The starting design was a 113-residue nanobody, modelled against a largely helical face of a DUF1840 domain-containing protein from Betaproteobacteria. All structures and binding effects described here came from structure prediction, not from experiments at the bench.

Target sequence: MAMIYEFRSRATGSVVMTAKIAERMLGIIGKPAGPQGIITVAQLPDALEHLRAAIADERRARDEARQASREASRTATDAGHRPASGDHDEDDTARGDAIPLESRALPLIEMFERSLAAKRDITWGV

Starting nanobody: EVQLVESGGGVVQPGGSLRLSCVASRIISRYSPMAWYRQTPGNQRDWLATIFGSGTATYADSVKGRFTVSRDNAKNTVYLQMNSLRPEDTALYYCRDLFYDYWGQGTLVTVSS

Computed backbone of the complex, before any changes:
């Protein structure tokens, strides 16, 4: 069945993802998921903006987690104890997927950038 | 273990309004891209709207102009304001954390003629 998506553009090679990851990316981009679809050249600037906004959100989340860990360590040090493992729990718990969003989105971002420059649509399922 | 809980569903007349809420159990959801979906029996969940940590929002064509998504990061809550409701808007409505890929359990909206 539709266990994978293959995003295609005449400007570059294909980008392949599992359906689970692709459907998340399409929700971020603002496009319906499904067995086939298109992101037009006119839609690519907004699609890129949305992917970049999601990455900025991830960076903000990481910075907040890092700051919270730093505060916990300082508080524990003031009480005469060192934290045993605080950093890992927040990072692992904060993500439903161990791989960062930025890493999963990078191939699409590159495809969208090249496709926008070459004025080529992105399609899947066709 | 993030939990998302939707509320605010109910029965309304065509042309009516409802405001759905989605409360997240942990602070991390306040800066995740959050989305609303809906599902009718026998169909896949349809994407409706996404709101980013910045407050920027995007909408499916079928709801643009009628639905507004917003967020209150201090309360870890995302809202969906639904106006000019139609019978075809009858569905289970779900919120989703697109960064952590968590779903809520859904809240039922019925628009009865």
């Amino acid at each position: 069945m539709a266990m994978i998506y293959e995003f295609r553009s005449r400007a570059t090679g294909s980008v392949v993802m599992t359906a689970k990851i692709a459907e998340r990316m399409l929700g971020i981009i603002g496009k319906p998921a499904g067995p086939q679809g298109i992101i037009t050249v006119a839609q690519l600037p907004d699609a890129l903006e949305h992917l970049r906004a999601a990455i900025a959100d991830e960076r903000r989340a990481r910075d907040e987690a890092r700051q919270a860990s730093r505060e916990a360590s300082r508080t524990a040090t003031d009480a005469g104890h060192r934290p045993a493992s605080g950093d890992h729990d927040e990072d692992d718990t904060a993500r439903g997927d161990a791989i960062p969003l930025e890493s999963r989105a990078l191939p699409l971002i590159e495809m969208f950038e090249r496709s926008l420059a070459a004025k080529r649509d992105i399609t899947w399922g066709v | 273990e993030v939990q998302l809980v939707e509320s605010g569903g109910g029965v309304v007349q065509p042309g009516g309004s409802l405001r759905l809420s989605c409360v997240a159990s942990r602070i991390i959801s306040r800066y995740s891209p959050m989305a609303w979906y809906r599902q009718t029996p026998g169909n896949q969940r349809d994407w409706l709207a996404t709101i980013f940590g910045s407050g920027t929002a995007t909408y499916a064509d079928s709801v643009k102009g009628r639905f507004t998504v917003s967020r209150d990061n201090a309360k870890n809550t995302v809202y969906l304001q639904m106006n000019s409701l139609r019978p075809e808007d009858t569905a289970l409505y779900y919120c989703r954390d697109l960064f952590y890929d968590y779903w809520g359990q859904g809240t039922l909206v019925t628009v009865s003629s």

Residues are numbered sequentially along each chain, without an antibody numbering scheme. In CDR1, the nanobody's Arg30 formed a salt bridge with target Glu64, Tyr31 lay against target Ala61 and Glu64, and Pro33 rested on target Ala54. In CDR2, Thr50 hydrogen-bonded to the backbone of target Gly27, and the backbone of Gly53 did the same with target Asp57. Between them, Phe52 sat among the target's Ile28, His50 and Ala53, while Thr58 also met that histidine.

CDR3 gathered around target Arg24. The nanobody's Leu98 and Phe99 made backbone hydrogen bonds to it, and Arg96 and Asp101 lay alongside it. Leu98 also covered target Gly27 and Ile28, Phe99 reached target Glu58, and Tyr100 touched target Ala94. From the framework, Trp47 leaned on the target's loop residue Gly30. Each round mutated the parent, meaning the best design so far, and was compared with it.

Round 1 tried T50I in CDR2, which ranked far lower than the parent. Threonine had made a hydrogen bond to the backbone of target Gly27, and with isoleucine the nanobody could no longer be placed with confidence. Both side chains branch at the beta carbon, but isoleucine is larger and has no hydroxyl. The site probably needed a small polar group able to approach the target's main chain.

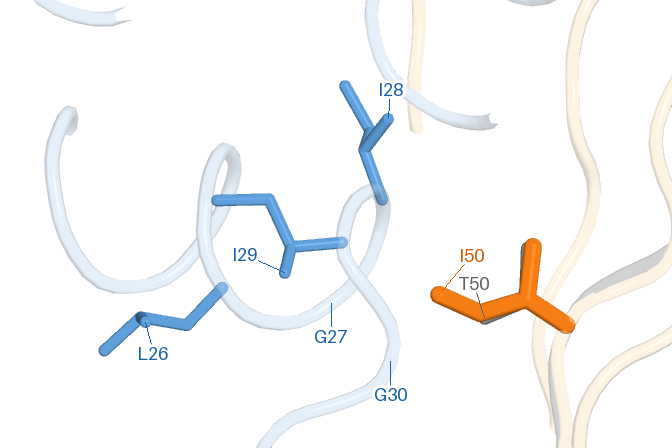
T50I, overlaid on the parent's pose near target Gly27, Ile28 and Gly30, with the old side chain in gray, the new one in orange and target residues in blue. The close-ups each come from a single predicted structure, whose polar contacts are dashed; the text follows the consensus of the predictions, so the two can differ.

In round 2, the CDR3 mutation R96Y was expected to reduce affinity sharply. The parent's arginine had lain against target Arg24, whereas the tyrosine variant had no reliable binding position. A flexible chain can bend around a neighbor, and a broad, rigid ring may have found no room there.

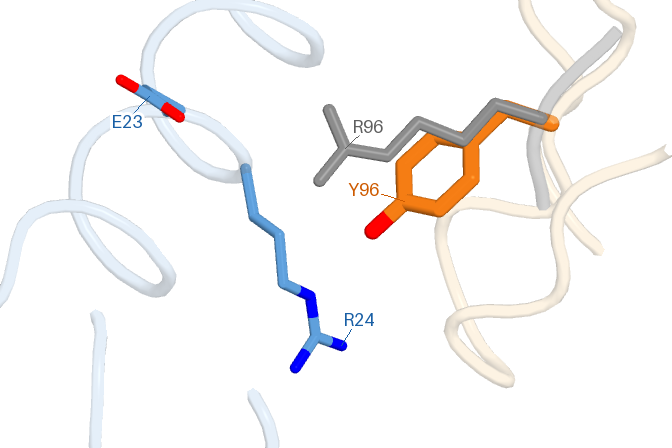
R96Y beside target Glu23 and Arg24.

Y100F, in round 3, left the ranking about where it was. Tyrosine at this CDR3 position had touched target Ala94, and phenylalanine touched the adjacent Thr93 instead. The ring found a contact either way, which suggested that the hydroxyl contributed little. The parent kept its tyrosine.

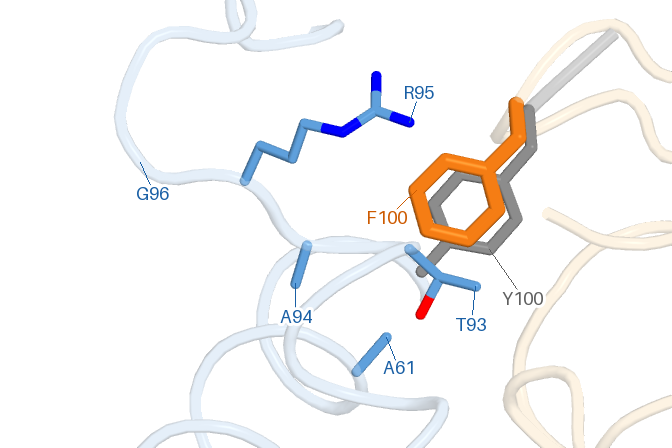
Y100F with target Thr93, Ala94 and Arg95.

Round 4 brought S54N to CDR2, and the variant ranked far below the parent. The serine had only grazed target Asp57, yet asparagine left the modelled complex uncertain. So slight a contact did not explain the size of the drop. One possibility was a change in the turn that presented the neighboring nanobody Gly53 to Asp57.

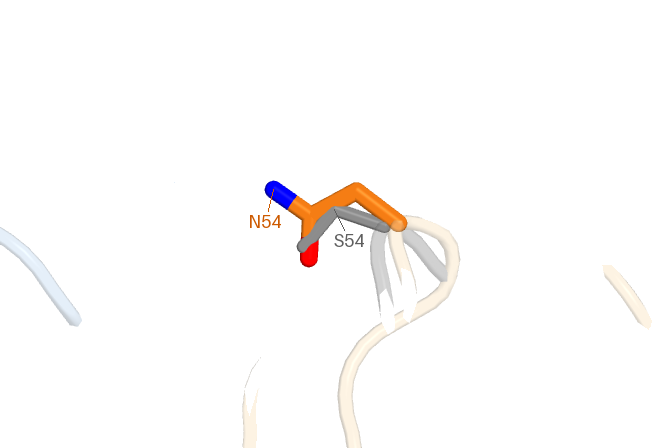
S54N overlaid on the parent's pose, with no target residue near enough to be drawn.

Round 5 paired Y31K in CDR1 with D101E in CDR3, and together they were expected to reduce affinity. The nanobody's Tyr31 had covered target Ala61 and Glu64, and its Asp101 had sat against target Arg24. No dependable arrangement emerged for the double mutant. Each new side chain carried a charge opposite to that of a nearby target residue, but this was evidently not enough. Lysine gave up a broad contact surface and glutamate moved the acid farther out, and their effects could not be separated.

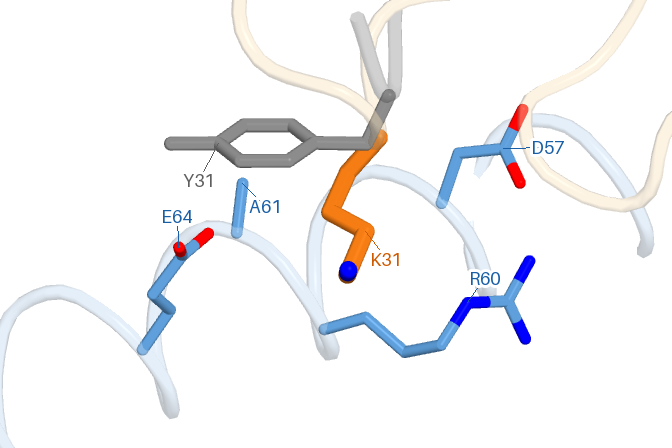
Y31K, one of the two mutations, near target Asp57, Arg60, Ala61 and Glu64.

With L98N in round 6, the design ranked much lower. Leucine at this CDR3 position had covered target Gly27 and Ile28 while its backbone bonded to target Arg24. The asparagine variant gave no trustworthy model of the complex. Glycine leaves a flat spot on a helix, and with isoleucine beside it the patch suits a nonpolar partner. An amide would probably have shed its water there without finding hydrogen bonds in return.

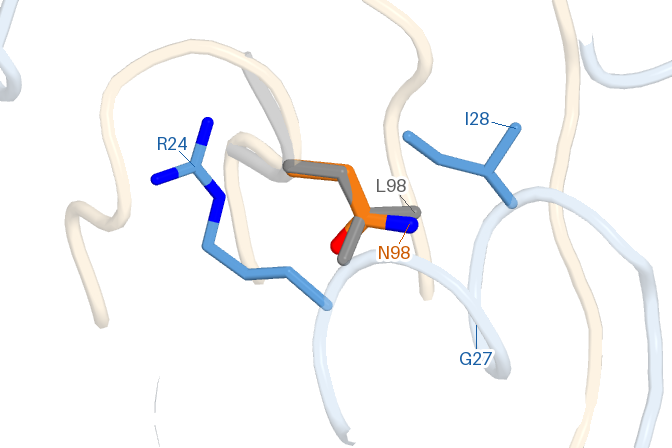
L98N overlaid on the parent's pose, with target Arg24, Gly27 and Ile28.

Round 7 combined Y31W and L98I, a pair expected to reduce affinity greatly. The contacts of nanobody Tyr31 with target Ala61 and Glu64, and of Leu98 with target Arg24, Gly27 and Ile28, gave way to an uncertain placement. Both positions kept a hydrophobic surface, which pointed to shape as the difficulty. Tryptophan may have been too large, or isoleucine's branch near the main chain may have disturbed the bond to Arg24. Neither mutation was tested alone.

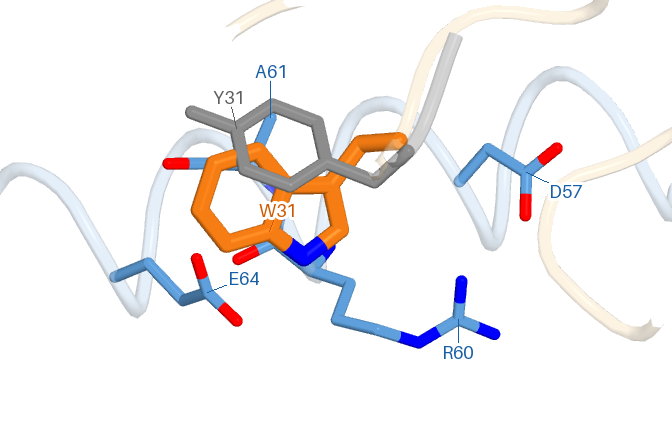
Y31W, one of the two mutations, overlaid on the parent's pose near target Asp57, Arg60, Ala61 and Glu64.

R30S, the CDR1 mutation of round 8, ranked lower than the parent. Arginine had formed a salt bridge with target Glu64, and with serine the nanobody's position became doubtful. Serine has neither the charge nor the reach of arginine, so this parent may have relied on the bridge to secure that edge of the interface.

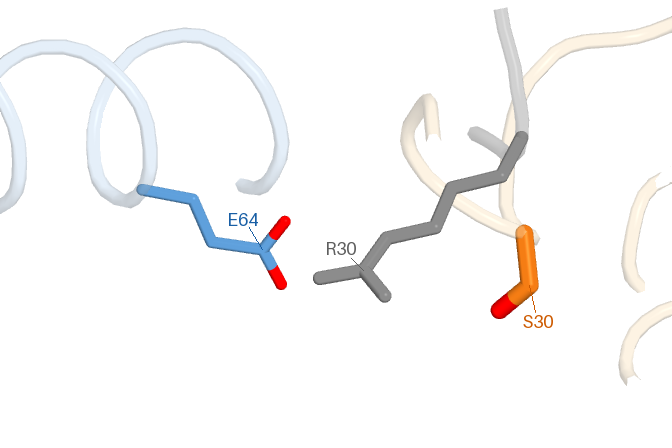
R30S and target Glu64.

In round 9, G53V in CDR2 and D101T in CDR3 together ranked far lower. The backbone of nanobody Gly53 had bonded to target Asp57, and Asp101 had adjoined target Arg24. The variant could not be positioned reliably. Glycine permits close approaches and backbone angles that valine resists, making it a plausible cause. However, threonine also removed a negative charge beside the arginine, and the round did not distinguish the two.

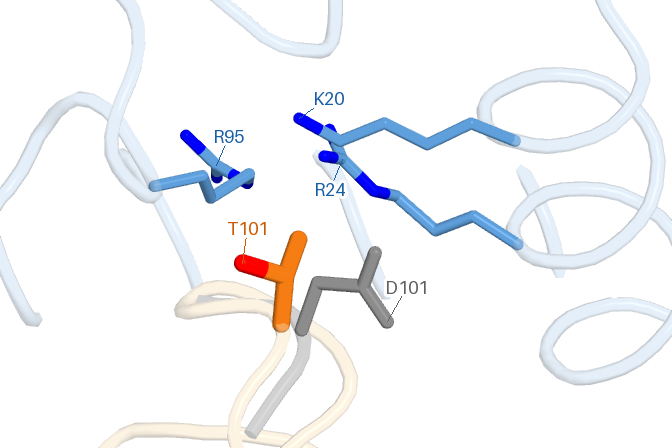
D101T, one of the two mutations, with target Lys20, Arg24 and Arg95.

Round 10 tested Y31I alone, and expected affinity was essentially unchanged. Tyrosine had lain on target Ala61 and Glu64, while isoleucine kept Ala61 and met Arg60 instead. An aromatic ring therefore seemed unnecessary at this CDR1 position, as a medium-sized nonpolar side chain could cover the alanine comparably. Tyr31 stayed in the parent.

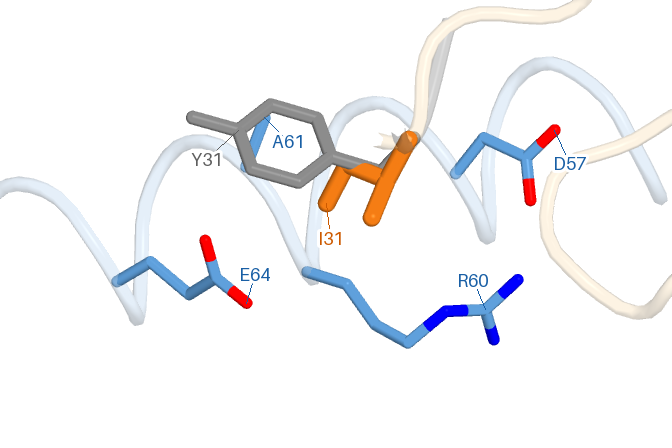
Y31I among target Asp57, Arg60, Ala61 and Glu64.

The mutation in round 11, R30M, was expected to reduce affinity. Methionine could not replace the salt bridge to target Glu64, and the modelled binding position was again unreliable. It retains much of arginine's length and flexibility but is neutral. Taken with the serine result, this suggested that charge was what this parent needed at position 30.

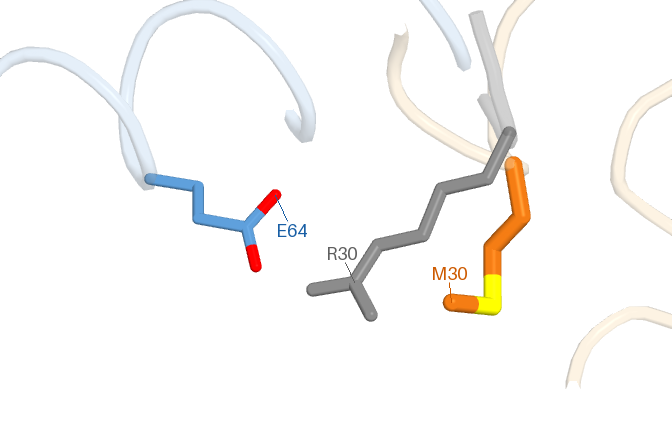
R30M and target Glu64.

Round 12 introduced Y102F in CDR3, which ranked higher and became the new parent. Neither the tyrosine nor the phenylalanine held a steady contact with the target, so the contacts did not account for the gain. Removing the hydroxyl may have altered how the loop settled against the rest of the nanobody.

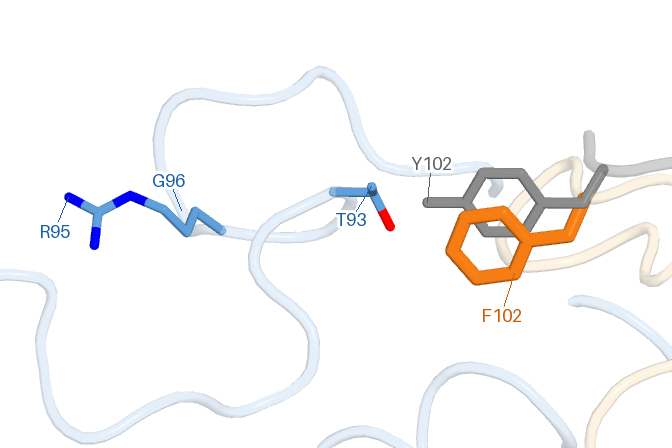
Y102F with target Thr93, Arg95 and Gly96.

P33V followed in round 13 and was expected to enhance affinity greatly. Valine rested on target Ala54, just as proline had. The new contacts appeared elsewhere in CDR1, where the nanobody's Ser29 now lay against target Ala61 and hydrogen-bonded to target Glu64. Proline constrains the backbone and lacks an amide hydrogen, so valine may have let the loop settle along the helix while keeping a compact nonpolar group over the alanine. P33V joined Y102F in the parent.

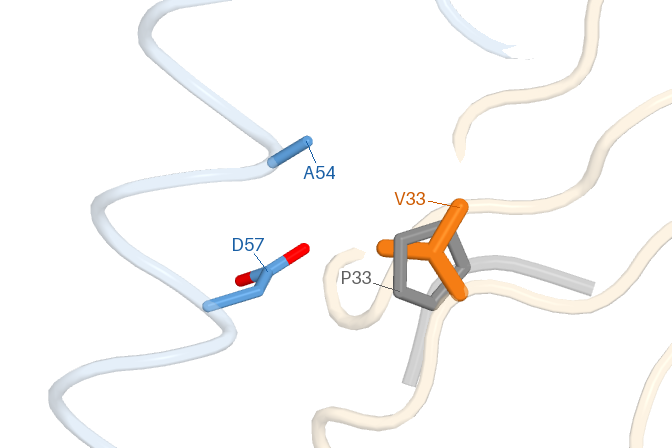
P33V beside target Ala54 and Asp57.

Round 14 made S32N in CDR1 and R96A in CDR3, and the pair ranked above the parent. Serine had held no consistent contact, and asparagine just brushed target Ala61. Alanine gave up the arginine's contact with target Arg24. Meanwhile, the nanobody's framework engaged target Glu23, with Tyr37 lying against it and Arg45 forming a salt bridge. Nanobody Leu98 also rested on target Gly27, a contact present at the start but missing from the immediate parent.

Removing a long, positive side chain beside Arg24 may have eased crowding and repulsion, letting the framework approach. That reading fitted the poor result with bulky tyrosine at position 96, although neither mutation could be credited alone. Both were carried forward.

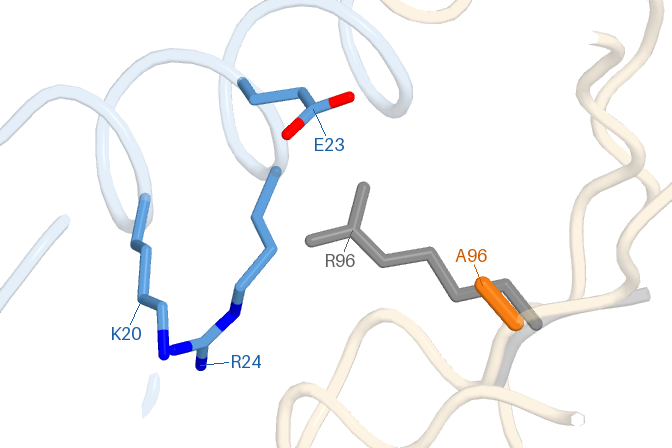
R96A, one of the two mutations, near target Lys20, Glu23 and Arg24.

In round 15, F52W in CDR2 ranked far lower than the parent. Phenylalanine had fitted among target Ile28, His50 and Ala53. Tryptophan kept the first two but lost the alanine, and the backbone bond from nanobody Gly53 to target Asp57 disappeared. The larger ring probably pushed CDR2 out of place. Nanobody Arg30 regained its salt bridge with target Glu64, which this parent lacked, and Phe99 picked up target Ala54, but these gains did not compensate.

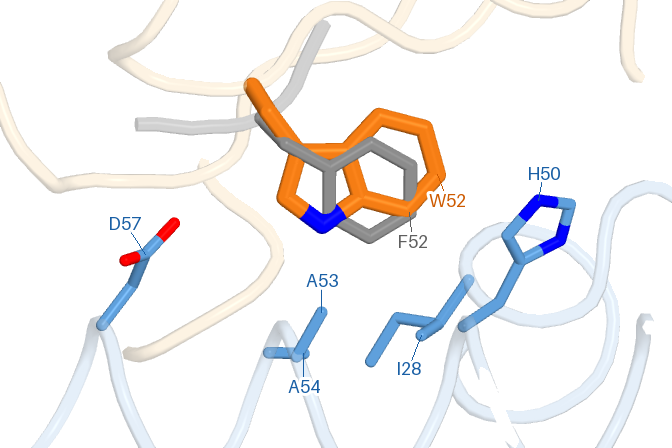
F52W with target Ile28, His50, Ala53, Ala54 and Asp57.

Round 16 tried D101Q in CDR3, which ranked about level with the parent. Aspartate had lain against target Arg24, and the longer glutamine kept that contact while also reaching target Lys20. A negative charge thus appeared dispensable here, at least in this parent, and the added contact brought no clear benefit. Asp101 was retained.

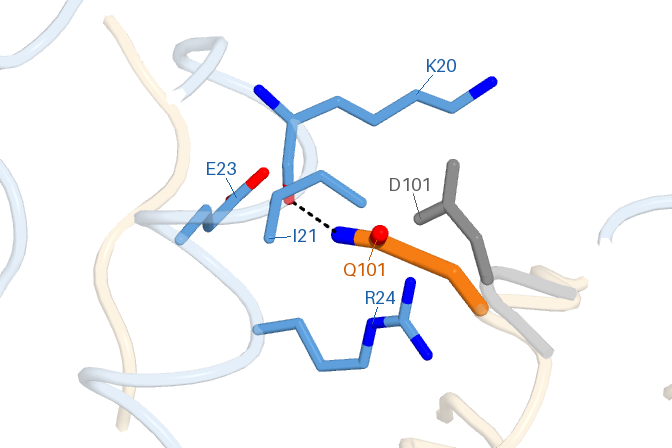
D101Q with target Lys20, Glu23 and Arg24.

The best design overall was the one from round 14, carrying S32N, P33V, R96A and Y102F. It ranked far higher than the starting nanobody, and its interface was predicted with confidence.

Final nanobody: EVQLVESGGGVVQPGGSLRLSCVASRIISRYNVMAWYRQTPGNQRDWLATIFGSGTATYADSVKGRFTVSRDNAKNTVYLQMNSLRPEDTALYYCADLFYDFWGQGTLVTVSS

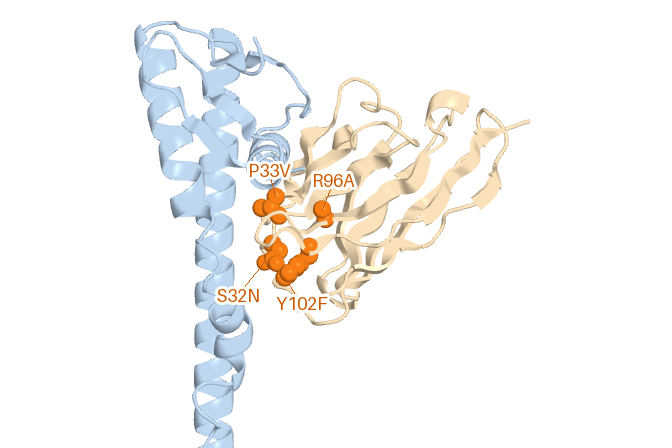
The whole final complex, with the target in pale blue, the nanobody in pale orange and the side chains that differ from the start as orange spheres.

The predictions favored a binder that fitted closely over the target's small and nonpolar helix residues, held by hydrogen bonds involving the main chain. On the nanobody, that meant a small hydroxyl side chain at position 50 for target Gly27, leucine at 98 over target Gly27 and Ile28, and phenylalanine at 52 among target Ile28, His50 and Ala53. The backbones of Leu98 and Phe99 held target Arg24, and that of Gly53 held target Asp57.

In CDR1, the predictions favored valine over proline at 33 against target Ala54, and accepted tyrosine or isoleucine at 31 against target Ala61. Target Glu64 appeared to need a polar partner, supplied by Arg30 at the start and Ser29 in the final design. Alanine at 96, together with Asn32, accompanied a framework grip on target Glu23 through Tyr37, Arg45 and Trp103. Phenylalanine was preferred at 102, while positions 100 and 101 tolerated phenylalanine and glutamine respectively.

The changes to avoid, by these predictions, were larger rings at nanobody positions 52 and 96, isoleucine at 50, asparagine at 54 or 98, and removal of the charge at 30 while it anchored target Glu64. Valine at 53, isoleucine at 98, lysine or tryptophan at 31, and glutamate or threonine at 101 remained suspect, having appeared only in pairs that ranked lower.